# Editing a minibinder against NH(3)-dependent NAD(+) synthetase

The target is NH(3)-dependent NAD(+) synthetase from Pseudomonadota.

Target sequence: MAVDAQCEALSASGLIIADPDVEVFTVGNMKARQRMFAQYAIAGAQDSLVIGTDQAAEALMGFFTKHGDGAADLVPLRGVTKRRVRALGIMLGAPARLITKGPTADLASLQPLRPDEEALGVTYDEIDDFLEGLRVRPDALATILKQYDATAHKCAEPAAPMPASQVRAPAPP

Starting binder sequence: MSRSRRRRRRRLRRMSAELAEAIIKAIFKIIFNGDNSFVIYIVGDKLLLKVKEFEKLAERLGIP

Here is the predicted structure of the unmutated complex.
């Protein structure tokens, strides 16, 4: 596998990852990026755009590999909650088996595996509540804000120098 | 150099809610009905949409 060959090359060059959790995370990101290579190679060969299927919850919580499954040319669902995606599916006549609760109730069959709600300590319903401006329990709110702060860089454009002549004037109302 | 690719990227950066909804509807129609007025490839967790089909949607909606 290409990932295995890459791991062997990195090890041969002296990369050592002592923490097993860091190793799993690193290899997982490599796998997502290998999929991204294939996706963009096919898109280029077929004169196509890559459509991401991530929704607002993934963007808020950083549930994607930067420059991996987060890479896309179009992200039509990025500002849409999972509830709203399910509602759109119902309105557009999606079969009931695709609208059932959990990851399969939306376009989830086309999305990567998402973190288990137990591992996060918050549910996707609570994440959607926060995204819609509704009240969430204090522990869920704290977790969401911490996760957002830690991962917000994944959605940002690369940092670039701001030219001195473009020091920003106050934005108009 | 692909000038049409740069123009497509400008549209992507300014995608209106109407264009986003039209793309979502087209994707749902293809996936759920099996009838395909667009050419879409499924590659892992991504969908690939032909540039010509994207341009048809933008023109239909009057979006630059």
């Amino acid at each position: 596998m290409a990932v295995d060959a890459q791991c062997e090359a990195l090890s041969a060059s002296g990369l050592i990852i002592a923490d097993p959790d860091v190793e799993v995370f690193t290899v997982g990101n490599m796998k997502a990026r290998q999929r991204m290579f294939a996706q963009y190679a096919i898109a280029g060969a077929q004169d196509s755009l890559v459509i991401g299927t991530d929704q607002a919850a993934e963007a808020l919580m950083g549930f994607f590999t930067k420059h991996g499954d987060g890479a896309a040319d179009l992200v039509p669902l990025r500002g849409v909650t999972k509830r709203r995606v399910r509602a759109l599916g119902i309105m557009l006549g999606a079969p009931a088996r695709l609208i059932t609760k959990g990851p399969t109730a939306d376009l989830a069959s086309l999305q990567p595996l998402r973190p288990d709600e137990e591992a996060l300590g918050v549910t996707y319903d609570e994440i959607d509540d926060f995204l819609e401006g509704l009240r969430v329990r204090p522990d869920a709110l704290a977790t969401i804000l911490k996760q957002y702060d830690a991962t917000a860089h994944k959605c940002a454009e690369p940092a670039a120098p701001m030219p001195a002549s473009q020091v920003r004037a106050p934005a108009p109302p | 150099m692909s000038r049409s690719r740069r123009r497509r990227r400008r549209r992507l950066r300014r995608m209106s809610a109407e264009l986003a909804e039209a793309i979502i509807k087209a994707i749902f129609k293809i996936i759920f009905n099996g009838d395909n007025s667009f050419v879409i490839y499924i590659v892992g967790d991504k969908l690939l949409l032909k540039v010509k089909e994207f341009e048809k949607l933008a023109e239909r909606l009057g979006i630059p």

All structures and binding outcomes here are computed predictions rather than measurements.

## Design 1: R13L

Problem: Is R13L harmful or helpful to the complex with the target?

Solution: Neither; it is predicted to be roughly neutral. Arg13, in the binder's first helix, has no lasting target contact, whereas leucine rests against the target's Asp73 and Leu74. The added contact brings no clear gain, so the starting binder remains the parent, the best design so far.

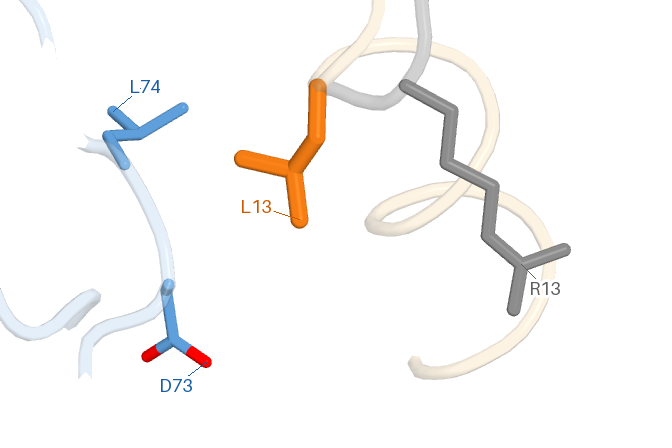
R13L beside target Asp73 and Leu74, with the old side chain in gray, the new one in orange and target residues in blue. Here and below, any dashes link polar atoms that lie close in one sampled model; only those that persist from model to model count as bonds in the text.

## Design 2: L47F

Problem: Would L47F make this binder worse at binding the target, or better?

Solution: Better, by prediction. In the binder's second strand, either residue forms a backbone hydrogen bond with target Ile51 and lies against Ile51 and Thr53. The larger ring may cover this surface more fully. Binder Tyr41 also gains a hydrogen bond to target Ser48, while binder Asp45 loses one to Thr53. L47F is carried forward.

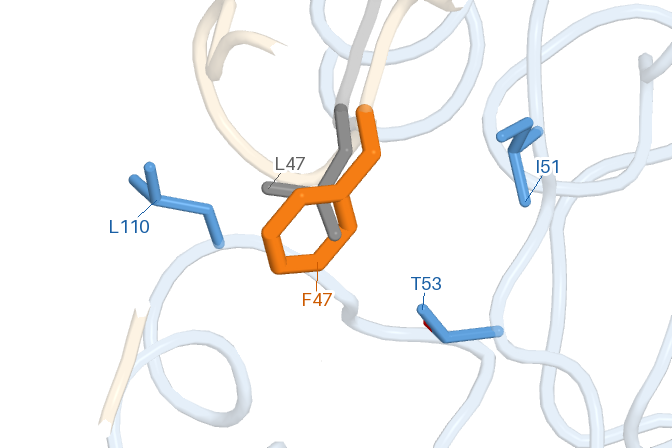
L47F with target Ile51, Thr53 and Leu110.

## Design 3: I23Y

Problem: How would you characterise the effect of I23Y on binding?

Solution: Unfavourable: predicted binding suffers. Ile23, in the binder's second helix, sits against target Ile51 and Pro76, but tyrosine only grazes Leu74 and Pro76. Binder Met15 and Ala20 also lose touch with Pro76, suggesting that the bulky ring disturbs the local fit. The parent keeps Ile23.

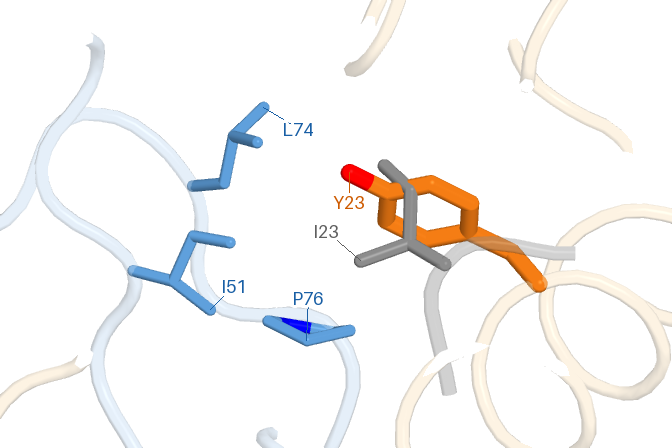
I23Y with target Ile51, Leu74 and Pro76.

## Design 4: I24V, L49D and F54Q

Problem: How would you rate I24V, L49D and F54Q together?

Solution: Very harmful, most likely, as the model can no longer place the binder reliably. In the parent, binder Ile24 meets target Pro76 and Leu77, binder Leu49 meets target Ile51, and binder Phe54 covers target Leu49 and Leu74. Making these side chains smaller, charged and polar, respectively, probably strips away hydrophobic packing. No single edit can be blamed, and none is kept.

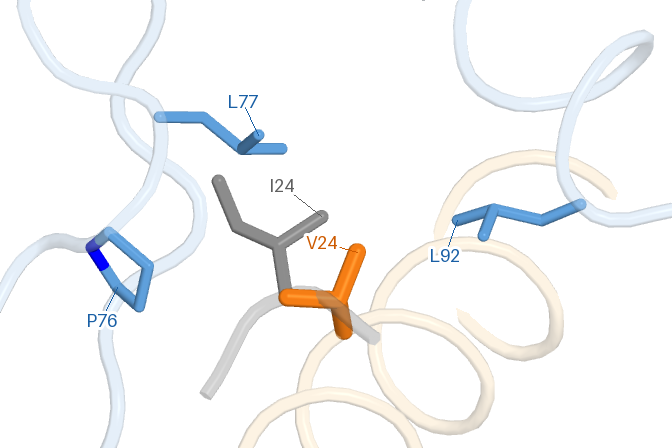
I24V with target Pro76, Leu77 and Leu92.

## Design 5: V43M

Problem: Does V43M damage the interface?

Solution: Yes, binding is expected to suffer. Val43, in the binder's first strand, touches target Gln39 and Ile42 and makes a backbone hydrogen bond to Gln39. Methionine holds no consistent contact, and the binder shifts, losing hydrogen bonds from its Tyr41 and Asp45. Compact, branched valine may support this strand better, and it stays.

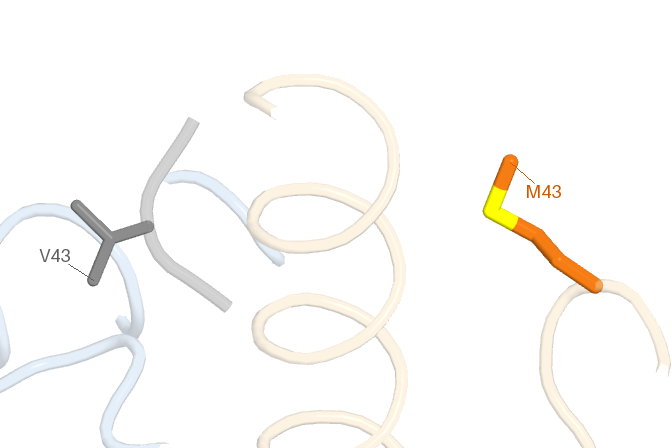
V43M, with the old binder laid onto the new pose and no target residue near enough to draw.

## Design 6: D45N

Problem: Is D45N harmful or helpful to the complex?

Solution: Neither, in the prediction. Asp45, in a binder loop, hydrogen bonds to target Gln39 but sits near the similarly charged target Asp69. Asparagine keeps that bond, removes the charge and adds hydrogen bonds with target Thr53 and Leu110. The contacts do not explain why this brings no gain. The parent keeps Asp45.

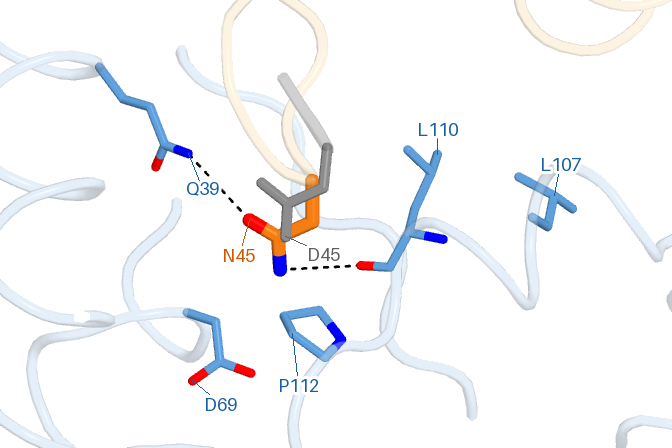
D45N with target Gln39, Asp69, Leu107, Leu110 and Pro112.

## Design 7: V39G

Problem: Hypothetically, would V39G make binding worse or better?

Solution: Far better, the model predicts. Neither valine nor glycine at this binder loop position makes lasting contact with the target, so contacts cannot explain the gain. Glycine allows backbone angles that valine disfavours and may ease the loop leading into the first strand. V39G joins L47F in the parent.

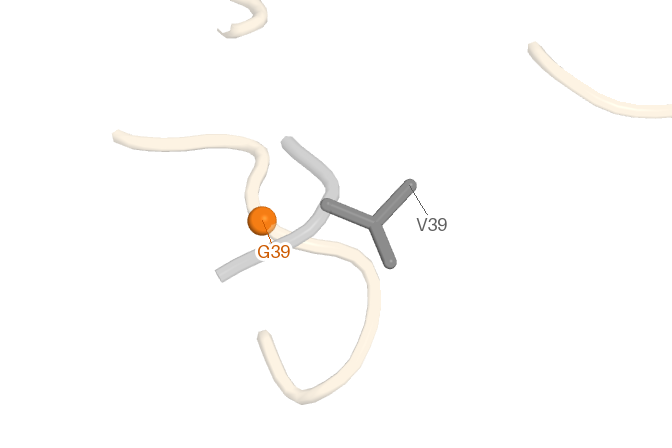
V39G, with no target residue near enough to draw.

## Design 8: R9L, R13L and L49I

Problem: What is the combined effect of R9L, R13L and L49I?

Solution: Favourable: predicted binding improves. Binder position 9 has no stable target contact before or after, but Leu13 now reaches target Leu49 and Leu74. Binder Ile49, a residue well suited to strands, preserves the backbone pairing with target Leu49 and the contact with Ile51. R13L alone is neutral on the starting binder, and the credit here cannot be divided. All three edits enter the parent.

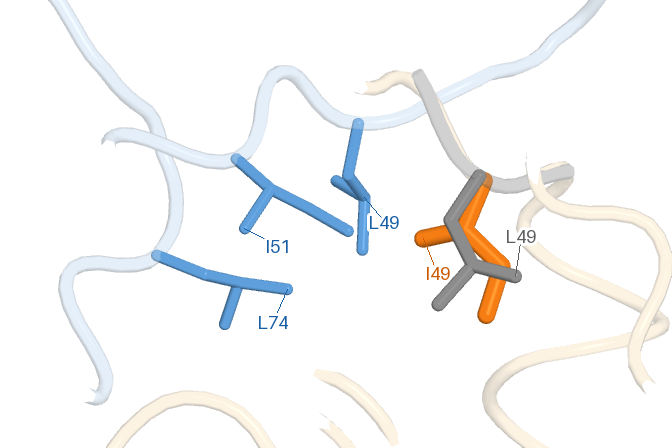
Binder edit L49I with target Leu49, Ile51 and Leu74.

## Design 9: F32L, I49V and K50A

Problem: How do F32L, I49V and K50A rate as a set?

Solution: Most likely very harmful, with no dependable complex predicted. In the parent's second helix, Phe32 spreads across target Gly89, Leu92 through Pro95, and Leu98. Binder Ile49 lies against target Ile51, while binder Lys50 only brushes target Gln46 through Ser48. Each edit shrinks a side chain, so lost packing is plausible, though their effects cannot be separated. The parent stands.

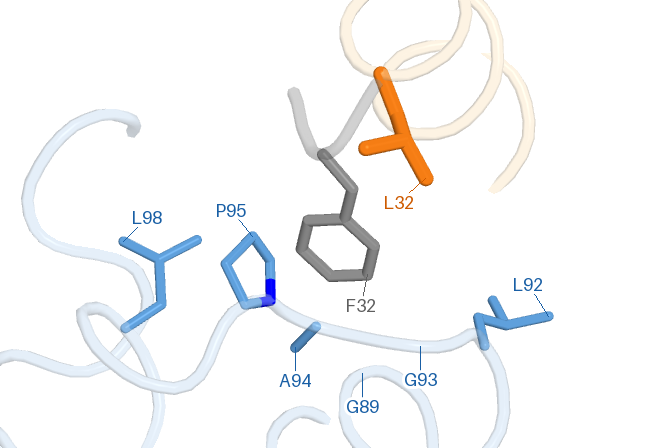
F32L, laid onto the earlier design's pose, with target Gly89, Leu92, Gly93, Ala94, Pro95 and Leu98.

## Design 10: F47N

Problem: Can you tell whether F47N damages the interface?

Solution: Yes, predicted binding suffers badly. The parent's Phe47 contacts target Ile51, Thr53 and Leu110, and with asparagine the binder's placement becomes uncertain. Leucine works here and phenylalanine does better, which suggests that this largely nonpolar patch needs a sizeable hydrophobic partner. Phe47 stays.

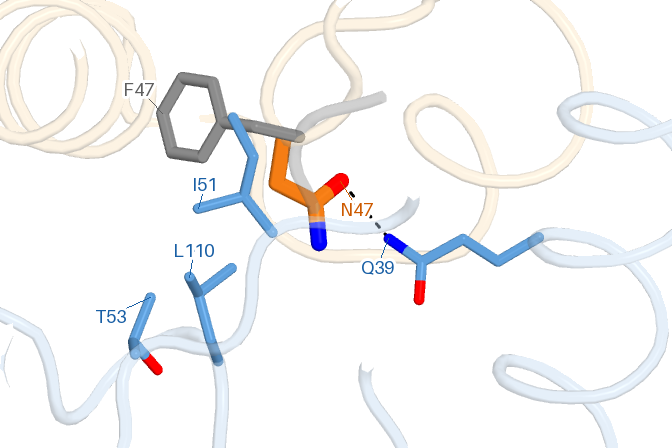
F47N with target Gln39, Ile51, Thr53 and Leu110.

## Design 11: A20P

Problem: Does A20P harm or help the complex?

Solution: It is predicted to do great harm. Both alanine and proline touch target Pro76, but binder Met15 loses its hold on target Leu74, Val75 and Pro76, and new contacts elsewhere do not compensate. Proline lacks a backbone amide hydrogen and may distort the binder's second helix and the preceding loop. The parent keeps Ala20.

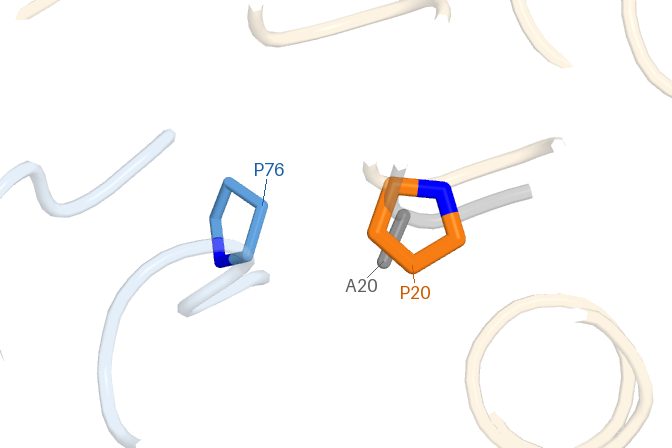
A20P with target Pro76.

## Design 12: K25S

Problem: Would K25S make binding worse or better?

Solution: Neither better nor worse, as modelled. Lys25, in the binder's second helix, leans on target Leu92, which the shorter serine scarcely reaches. That contact appears to contribute little. The edit is not carried forward.

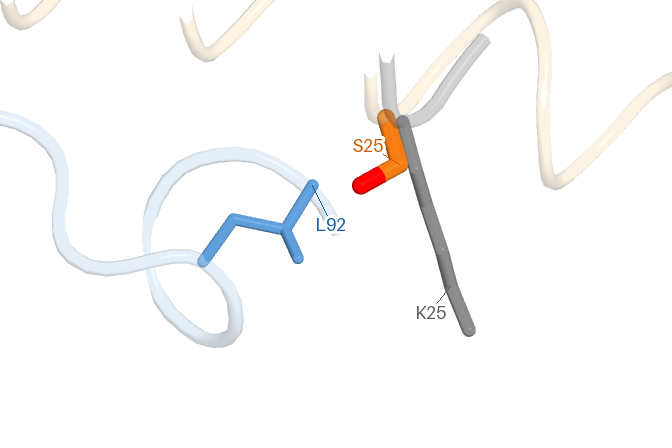
K25S with target Leu92.

## Design 13: F54N

Problem: How would you characterise the effect of F54N?

Solution: Strongly unfavourable: predicted binding falls sharply. Phe54, in the binder's third helix, covers target Leu49 and Leu74, whereas asparagine only skims them. A small polar amide probably cannot bury these leucines as the ring does, which also fits the result of the design containing F54Q. Phe54 stays.

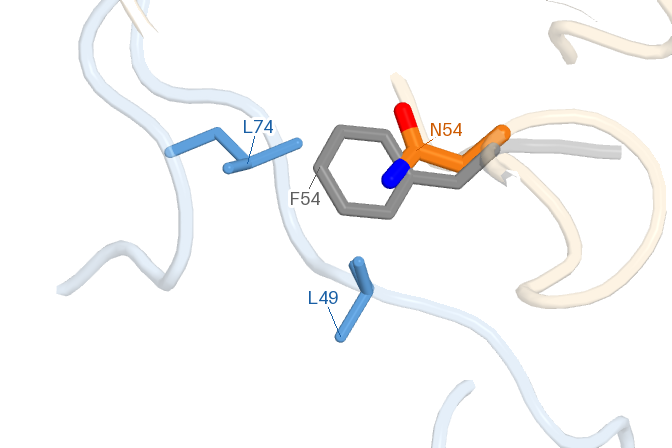
F54N with target Leu49 and Leu74.

## Design 14: L48I

Problem: How would you rate L48I?

Solution: Neutral, most likely, for predicted binding. Leu48, in the binder's second strand, contacts target Ile42, Ala43, Ser48 and Val50. Isoleucine branches closer to the backbone and meets Gln39 and Ile42. Binder Lys46 gains hydrogen bonds while binder Tyr41 loses its bond to Ser48, so the changes may offset each other. The parent keeps Leu48.

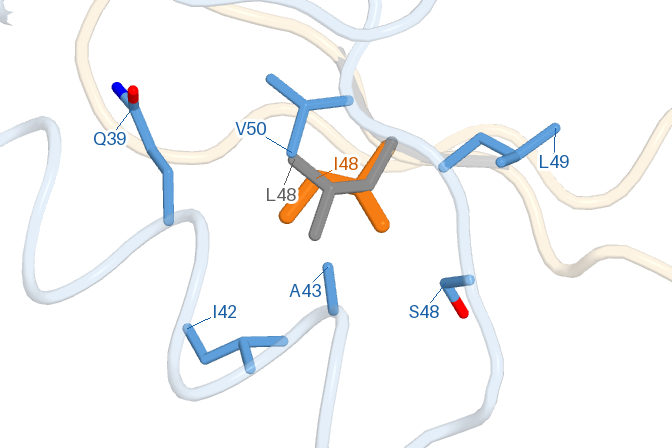
L48I with target Gln39, Ile42, Ala43, Ser48, Leu49 and Val50.

## Design 15: I24Y

Problem: Does I24Y damage the interface?

Solution: No, binding is expected to hold. Tyrosine preserves isoleucine's contacts with target Pro76 and Leu77 and extends to Leu88. This spot on the binder's second helix seems to have room for a ring, unlike neighbouring position 23. With no clear gain, Ile24 stays.

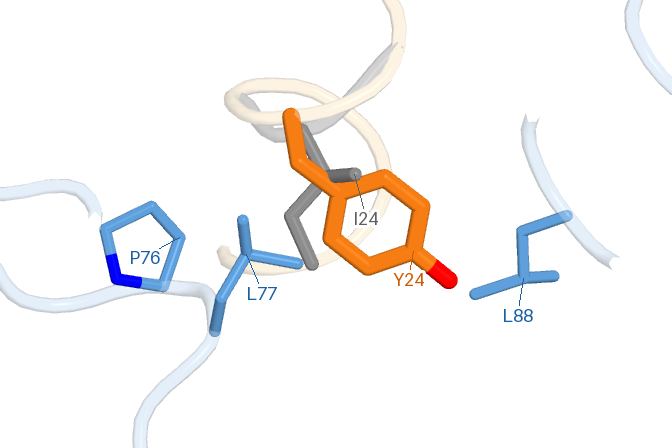
I24Y with target Pro76, Leu77 and Leu88.

## Design 16: F32Y

Problem: Is F32Y harmful or helpful to the complex?

Solution: Neither; the prediction is about the same. Tyrosine retains target Gly89, Ala94 and Leu98 but gives up Leu92, Gly93 and Pro95, while binder Phe28 picks up target Val85. Keeping an aromatic ring may preserve enough of the packing. The parent is unchanged.

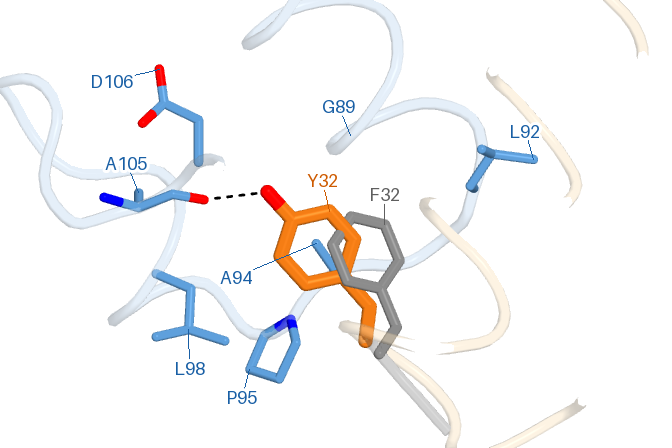
F32Y with target Gly89, Leu92, Ala94, Pro95, Leu98, Ala105 and Asp106.

## The resulting binder

The best design comes from Design 8 and carries R9L, R13L, V39G, L47F and L49I. It is predicted to bind far better than the starting binder, with a confidently modelled interface.

Final sequence: MSRSRRRRLRRLLRMSAELAEAIIKAIFKIIFNGDNSFGIYIVGDKFLIKVKEFEKLAERLGIP

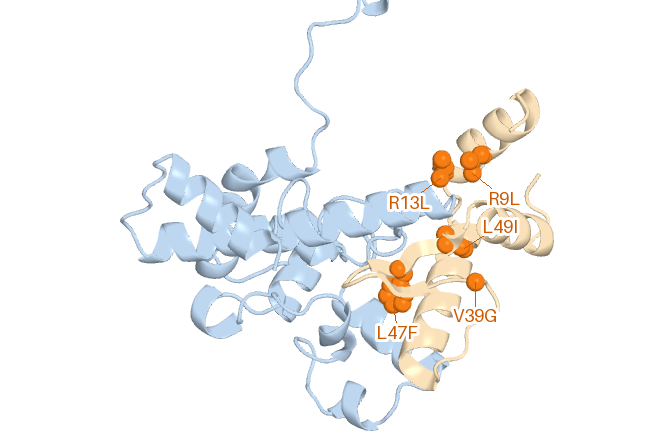
The whole final complex, with the target in pale blue, the binder in pale orange and side chains that differ from the start as orange spheres.

## What this target wants from a binder

The predictions favor backbone pairing surrounded by hydrophobic packing. Binder positions 47, 49 and 51 hydrogen bond to the backbones of target Ile51, Leu49 and Asp47, respectively. Phenylalanine does best of the residues tried at binder position 47, and leucine or isoleucine serves at 48 and 49. Compact valine suits position 43, against target Gln39 and Ile42, while position 54 favors a large nonpolar side chain over target Leu49 and Leu74.

Along the binder's second helix, the predictions favor Ala20 and Ile23 beside target Pro76. Binder position 24 accepts isoleucine or tyrosine, and position 32 accepts phenylalanine or tyrosine. Binder Phe28 also lies in the interface, though no edit tests it. Away from the contacts, glycine is strongly favored over valine at binder position 39.

The edits to avoid, by these predictions, are asparagine at binder position 47 or 54, proline at 20, tyrosine at 23 and methionine at 43, along with shrinking several hydrophobic contact residues at once. Extra contacts alone, as with D45N or I24Y, do not guarantee better predicted binding.